# Designing a minibinder against sarcosine oxidase subunit gamma

The target is sarcosine oxidase subunit gamma from Pseudomonadota.

Target sequence: MSDITLETPEQLPKLVTHQRPLPSEPNIVGESPLHHADLDSIATQGPQVGGVHFCEHKLLGLLTLRCTPSSEQQSEITALLGVVLPMKPLTSVVNGDISVRWVGPDEWLIIVPGEQAFDIETRFFETLSGHFSLVNISGGSTVFDVSGDHVVDMLKKSIPVDLHIREFPVGKVVSTIFAKSGAIICRLGDNHFELVVRRSFADYLWLWIQDASREYGLVVKAT

Starting binder sequence: SEAERRIDELIRRIIELGSAGRFDEMNAVARELRRVAKRAGGYESFSIMFKYRGEPYRLRIRV

Structure prediction before any mutation:
């Protein structure tokens, strides 16, 4: 009904108790081949060997934290997430299914399993002292997982950042251009990257990856 | 992109206004954010949390 709703402190306990995760509502632009594509079918019926492996992690919670964390806040965030906020620019940390990526001064991208996002938002709300903000961007972004012996060769066709492991070690995070779209790229292993991309560009970027991977062989993996 | 920068700017203003308790002005900016996001495409919703006088608030925007 209402497109804009301000939930006050008094309303939040009731809403949190009965509220489902913020739904991703259909969008004509967001109904790309990835949105309606049967990726499981492509993964099952397509090549099982190739130099580039691709899947989409559609069900992640993507939260942007902004704060200038005090010592108390740093302790509270560590207790909440199970990891210490990465204070060094362009670095990231991981604990199980939760990762935290430094994306700018006083700004972190927190990636969690989608079913945990609402609970994590609520715990920040209830426990983090002092000044902060937390924005759920899952409704406008998605995650591409790319790997394989030729993944760097594929990414170099568009990404202007030096991807040599000496210059882009595991755990490094960069906001950059990928094809015609912005992306937050993180190296997870020698030949393994995640790209956080806008949902509005997901179809274009999927087609771009298919074309860019043609000479190496593209394997689609189930999520 | 230009739309992405504008959206980020509007989100920051929402947080500033909400944290100051200026909710009518915050709501006006939220309506602008919704219009910009709808024109840009690919946005479904925003959930923006902030504190005002030590109390938590959440602004939900359905695009």
């Amino acid at each position: 009904m209402s497109d804009i709703t301000l939930e006050t402190p008094e309303q939040l306990p009731k809403l949190v108790t009965h509220q489902r995760p913020l739904p991703s509502e259909p969008n004509i632009v967001g109904e790309s081949p990835l949105h309606h594509a049967d990726l499981d079918s492509i993964a099952t019926q397509g090549p099982q060997v190739g130099g580039v492996h691709f899947c989409e992690h559609k069900l992640l919670g993507l939260l942007t934290l902004r704060c200038t964390p005090s010592s108390e806040q740093q302790s509270e965030i560590t207790a909440l997430l199970g990891v210490v906020l990465p204070m060094k620019p362009l670095t990231s940390v991981v604990n199980g299914d939760i990762s935290v990526r430094w994306v700018g001064p006083d700004e972190w991208l927190i990636i969690v399993p989608g079913e945990q996002a609402f609970d994590i938002e609520t715990r920040f709300f209830e426990t983090l002292s002092g000044h902060f903000s937390l924005v759920n961007i899952s409704g406008g972004s998605t995650v591409f997982d790319v790997s394989g012996d030729h993944v760097v060769d594929m990414l170099k066709k568009s990404i202007p950042v030096d991807l040599h492991i000496r210059e882009f070690p595991v755990g490094k995070v960069v906001s950059t251009i990928f094809a015609k779209s912005g992306a937050i790229i993180c190296r997870l292993g020698d030949n393994h990257f995640e790209l956080v991309v806008r949902r509005s560009f997901a179809d274009y970027l999927w087609l771009w990856i298919q074309d860019a991977s043609r000479e190496y062989g593209l394997v689609v993996k189930a999520t | 992109s230009e739309a992405e920068r504008r959206i980020d700017e509007l989100i920051r203003r929402i947080i500033e206004l909400g944290s100051a308790g200026r909710f009518d002005e915050m709501n006006a900016v939220a309506r602008e954010l919704r219009r910009v996001a709808k024109r840009a495409g690919g946005y479904e919703s925003f959930s923006i949390m902030f504190k005002y006088r030590g109390e938590p608030y959440r602004l939900r925007i359905r695009v």

Every structure and binding effect described here is predicted by computation, not measured.

## Trial 1: E4R and R12I

Mutating the binder's first helix with E4R and R12I is expected to reduce affinity. E4 forms a salt bridge with target R198, while R12 lies against the like-charged target R66. The variant cannot be placed reliably, but new repulsion from R198 may outweigh any relief near R66.

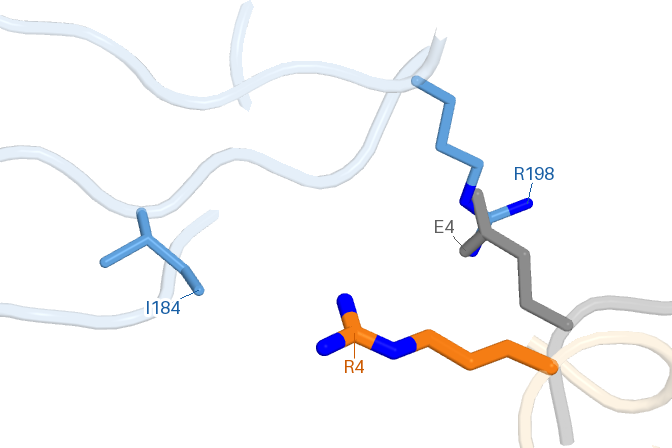
E4R near target I184 and R198, with the old side chain gray, the new one orange and target residues blue. Only one of the repeated predictions is pictured each time, with dashes for its possible hydrogen bonds; only those that persist from model to model count as bonds in the text.

## Trial 2: M49F

With M49F, in the first strand, the binder ranks lower. The parent's methionine rests against target E121, F125 and L134 and shares a backbone hydrogen bond with L134. A rigid ring may fit this arrangement less well, though the variant's position is uncertain.

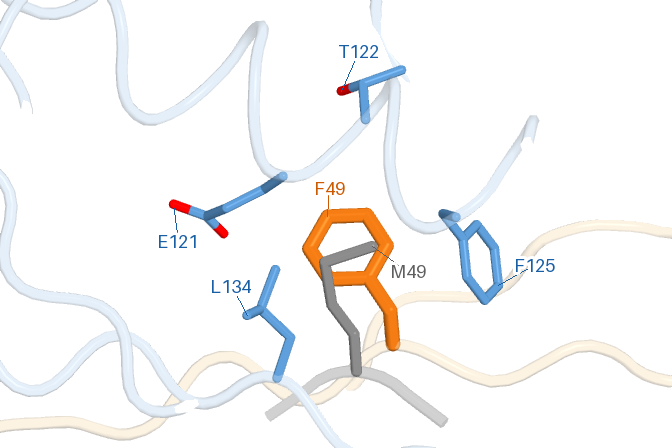
M49F with target E121, T122, F125 and L134.

## Trial 3: F23W and R58E

The pair F23W and R58E is predicted to be severely damaging. F23, in the second helix, touches target L6. R58, in the second strand, contacts target F125 and forms a salt bridge with target E7. No dependable complex emerges; either crowding at L6 or repulsion from E7 could be responsible.

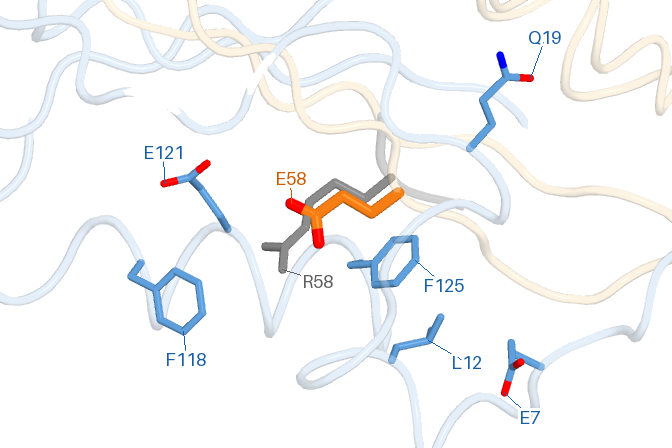
R58E with target E7, E121 and F125.

## Trial 4: M26N, E44D and M49F

Together, M26N, E44D and M49F are expected to enhance affinity, and this variant becomes the parent. The binder settles into a different position. Residue 26, in the second helix, loses its contact with target L6. In the first strand, D44 gives up the glutamate's salt bridge with target R199, hydrogen-bonds to the backbones of target N136 and G139, and lies against N136. F49 meets target F125 and F132, and its backbone partner changes from L134 to F132.

The strand thus pairs with the target in a new register. Binder G41 also gains a backbone hydrogen bond to target R198, which E4 no longer leans on. Since M49F alone ranks lower, the ring may suit only this new arrangement, but no single mutation can take the credit.

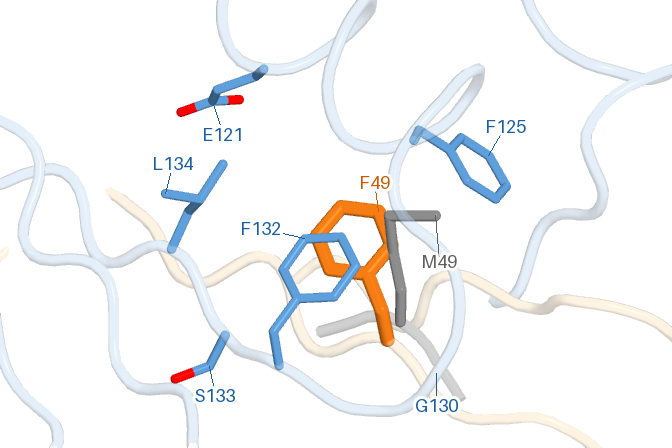
M49F with target F125, F132 and L134, the old binder laid onto the new pose.

## Trial 5: R60E

R60E, in the second strand, is expected to reduce affinity sharply. The parent's R60 pairs its backbone with target T5 and forms a salt bridge with target E121. Glutamate would turn that attraction into repulsion, a likely reason the variant finds no reliable placement.

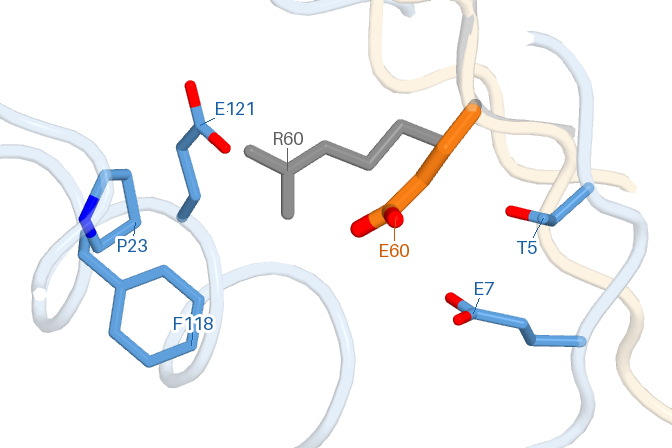
R60E with target T5, E7 and E121, the variant laid onto the parent's pose.

## Trial 6: N27F and F49M

Combining N27F with F49M ranks far lower. In the second helix, N27 only grazes target I4, whereas F27 covers I4 and L6. M49 keeps the ring's contacts with target F125 and F132. Binder R60 loses its salt bridge with target E121, but other contacts are gained, so the interface does not readily explain so large a drop.

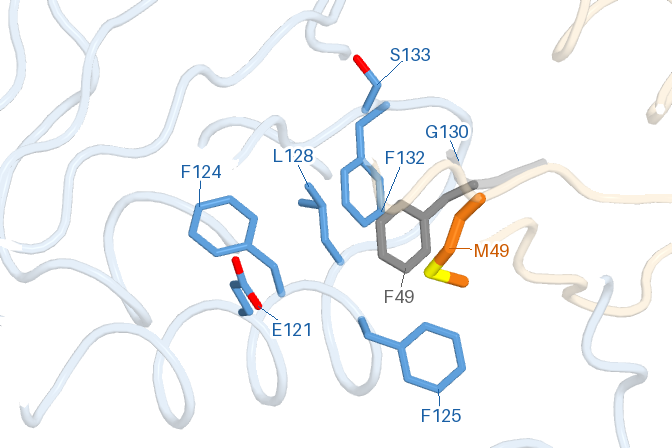
F49M with target E121, F125 and F132.

## Trial 7: F23Y, L59S and R62M

F23Y, L59S and R62M are predicted to be highly damaging as a set. In the parent, F23 touches target L6, L59 brushes target I4 through L6, and R62 contacts target M1 and D3. The variant's placement is unresolved. Serine might loosen the binder's core, and methionine removes a positive charge beside D3.

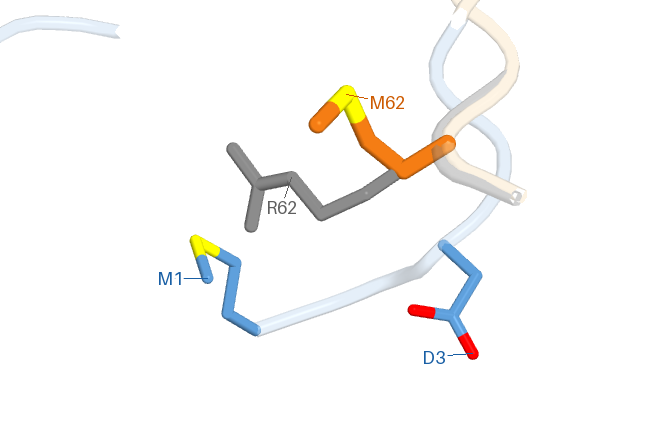
R62M with target M1 and D3, the variant laid onto the parent's pose.

## Trial 8: S47W

The first-strand mutation S47W ranks far below the parent. S47 shares a backbone hydrogen bond with target L134. The model yields no trustworthy complex with tryptophan, whose bulk may keep the paired strands apart.

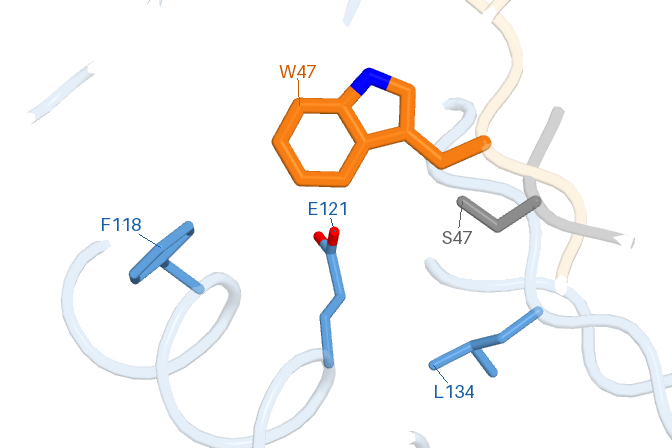
S47W with target F118, E121 and L134.

## Trial 9: K51R

K51R is predicted to be advantageous and is carried forward. At the end of the first strand, lysine skims target H131, and arginine just reaches target S129 and G130. The charge is unchanged, and these faint contacts do not explain the gain.

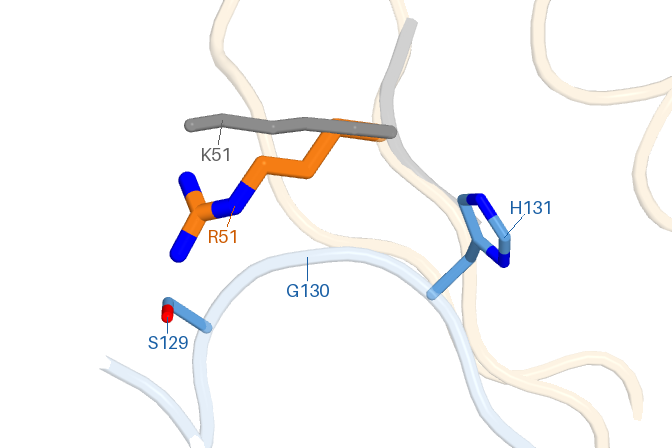
K51R with target S129, G130 and H131.

## Trial 10: D8N and F49H

With D8N and F49H the binder ranks higher, giving a new parent. In the first helix, N8 stays against target R66 without the aspartate's salt bridge. H49 loses side-chain contact with target L134 but retains F125, F132 and the backbone bond to F132, so a smaller, more polar ring appears sufficient. Binder S19 gains a hydrogen bond to target H131, which may help. Neither mutation is tested alone.

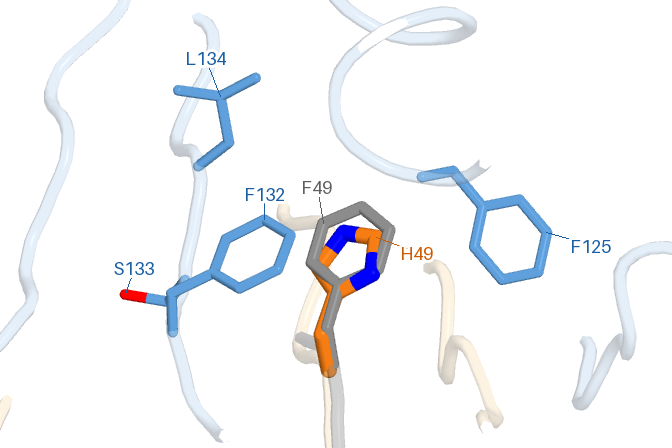
F49H with target F125, F132 and L134.

## Trial 11: D44Y

A steep reduction in affinity is expected from D44Y. The aspartate nestles against target N136 and hydrogen-bonds to the backbones of N136 and G139. Tyrosine may be too large for this spot, although the variant's binding position remains undetermined.

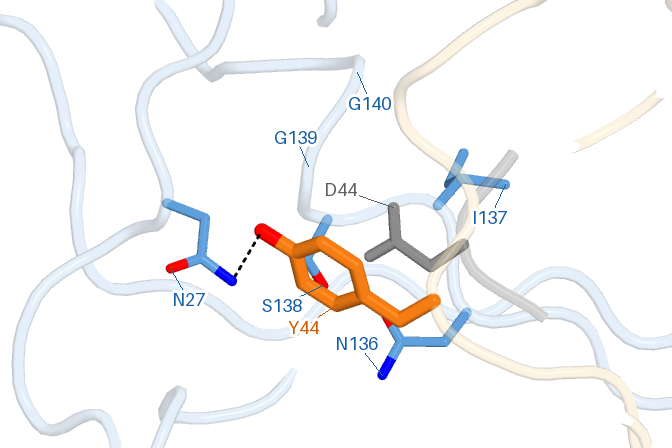
D44Y with target N136, I137, S138 and G139.

## Trial 12: G42Q and S45Q

Introducing G42Q and S45Q is predicted to be very damaging. Residue 42, in the loop before the first strand, has only marginal target contact either way. Q45 loses the serine's backbone bond to target N136, binder D44 also lets go of N136, and binder G41 releases target R198. The larger side chains seem to peel this end of the strand away.

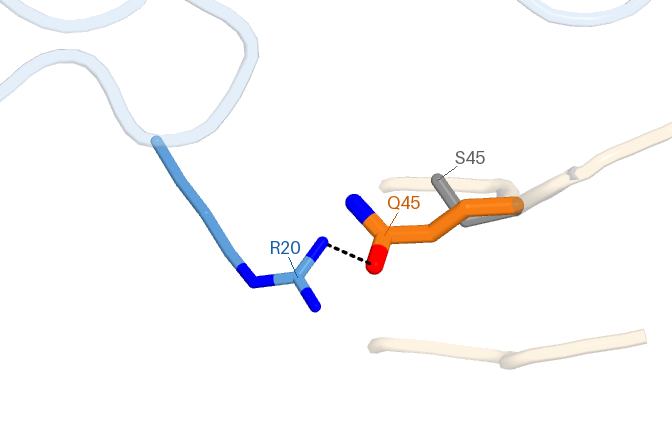
S45Q with target R20, the old binder laid onto the new pose.

## Trial 13: F23W, N27M and G41W

The combination of F23W, N27M and G41W ranks far lower. F23 contacts target L6, N27 grazes target I4, and the G41 backbone hydrogen-bonds to target R198. All three side chains grow, so crowding is plausible, but without a credible complex the cause cannot be located.

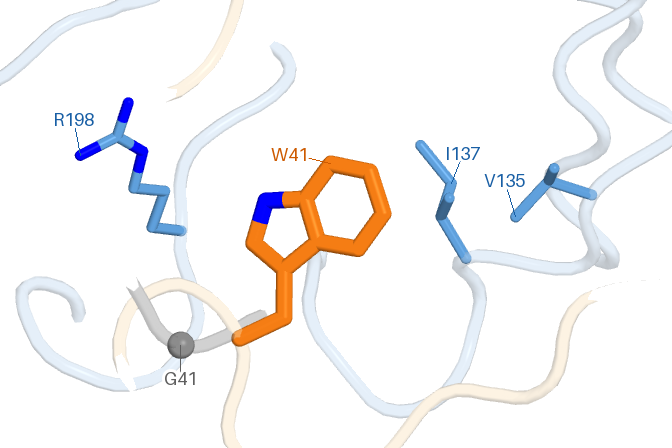
G41W with target V135, I137 and R198.

## Trial 14: P56S and R62K

P56S with R62K is expected to reduce affinity. These mutations lie at opposite ends of the second strand, where P56 rests on target P9 and R62 pairs its backbone with target D3. Neither replacement holds a consistent contact. The binder moves, gaining contacts with target E121 and F125 but losing the G41 bond to target R198. The strand may be less securely anchored.

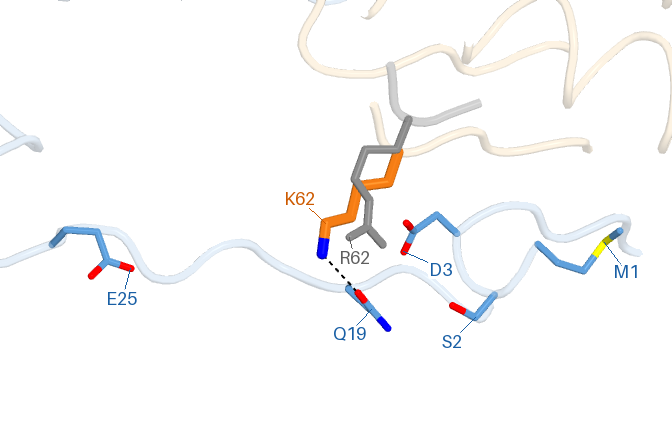
R62K with target M1, S2 and D3.

## Trial 15: L59Q and R62K

Pairing L59Q with R62K is predicted to be strongly damaging. Q59 touches target L6 more closely than leucine does, and K62 keeps the backbone bond to target D3, so lysine itself need not break that pairing. Despite gains elsewhere, binder G41 loses target R198 and binder P56 loses target P9. A polar glutamine may be unwelcome in these greasy surroundings.

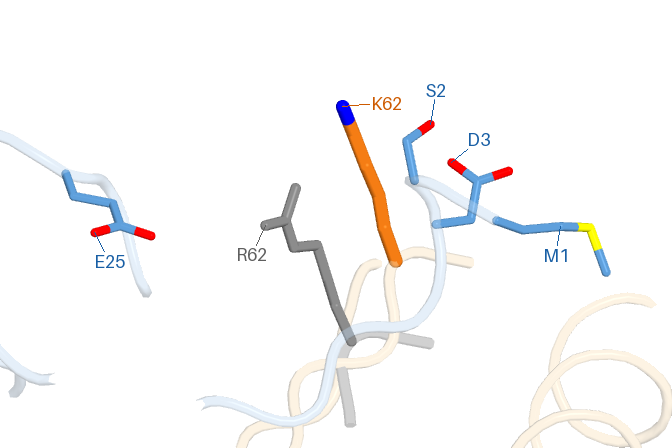
R62K with target M1, S2, D3 and E25.

## Trial 16: F23V and R31Y

With F23V and R31Y in the second helix, the binder ranks much lower. Y31 preserves the arginine's contact with target I4, but V23 no longer holds target L6, perhaps because it is too short. The binder repositions, and its S19, A30 and R58 lose their links to target H131, I4 and E7, respectively.

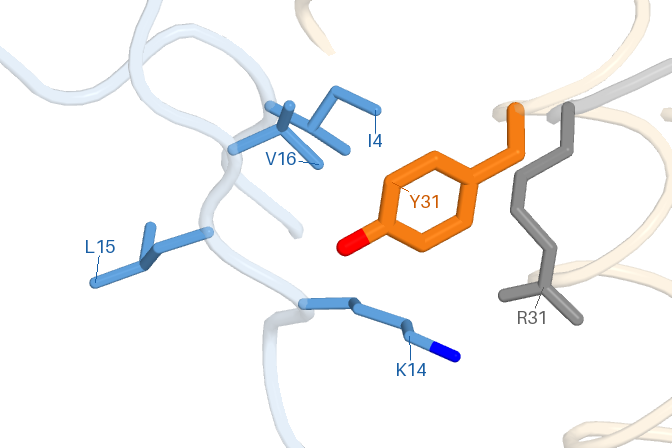
R31Y with target I4, K14, L15 and V16.

## The final design

The best design comes from trial 10 and carries D8N, M26N, E44D, M49H and K51R. It ranks far above the start, and its interface is predicted with confidence.

Final binder sequence: SEAERRINELIRRIIELGSAGRFDENNAVARELRRVAKRAGGYDSFSIHFRYRGEPYRLRIRV

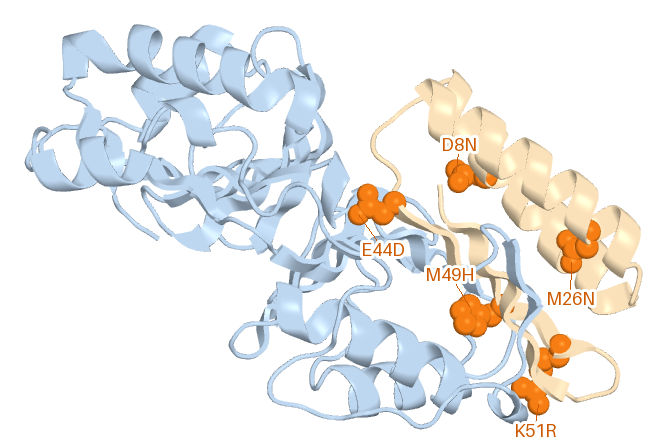
The final complex, with the target pale blue, the binder pale orange and the side chains that differ from the start as orange spheres.

## What the target wants

The predictions favor backbone pairing along both binder strands. The first joins target F132, L134 and N136, with a short acidic side chain at binder 44, small serines at 45 and 47, and a compact ring at 49 against target F125 and F132. Ahead of it, binder G41 bonds to target R198, and binder Y43 covers target V135 and I137.

The second strand pairs with target D3, T5 and E7. Arginines at binder 58 and 60 suit the acidic surface around target E7 and E121, although the R60 salt bridge is absent from the final model. Nonpolar binder side chains cover target I4 (A30, I61), L6 (F23, F50, Y57) and P9 (P56).

The clearest things to avoid, each tested alone, are glutamate at binder 60, tyrosine at 44 and tryptophan at 47. Replacing binder F23, making 59 polar or enlarging the glycines at 41 and 42 also accompanies lower rankings, though only in combination with other mutations.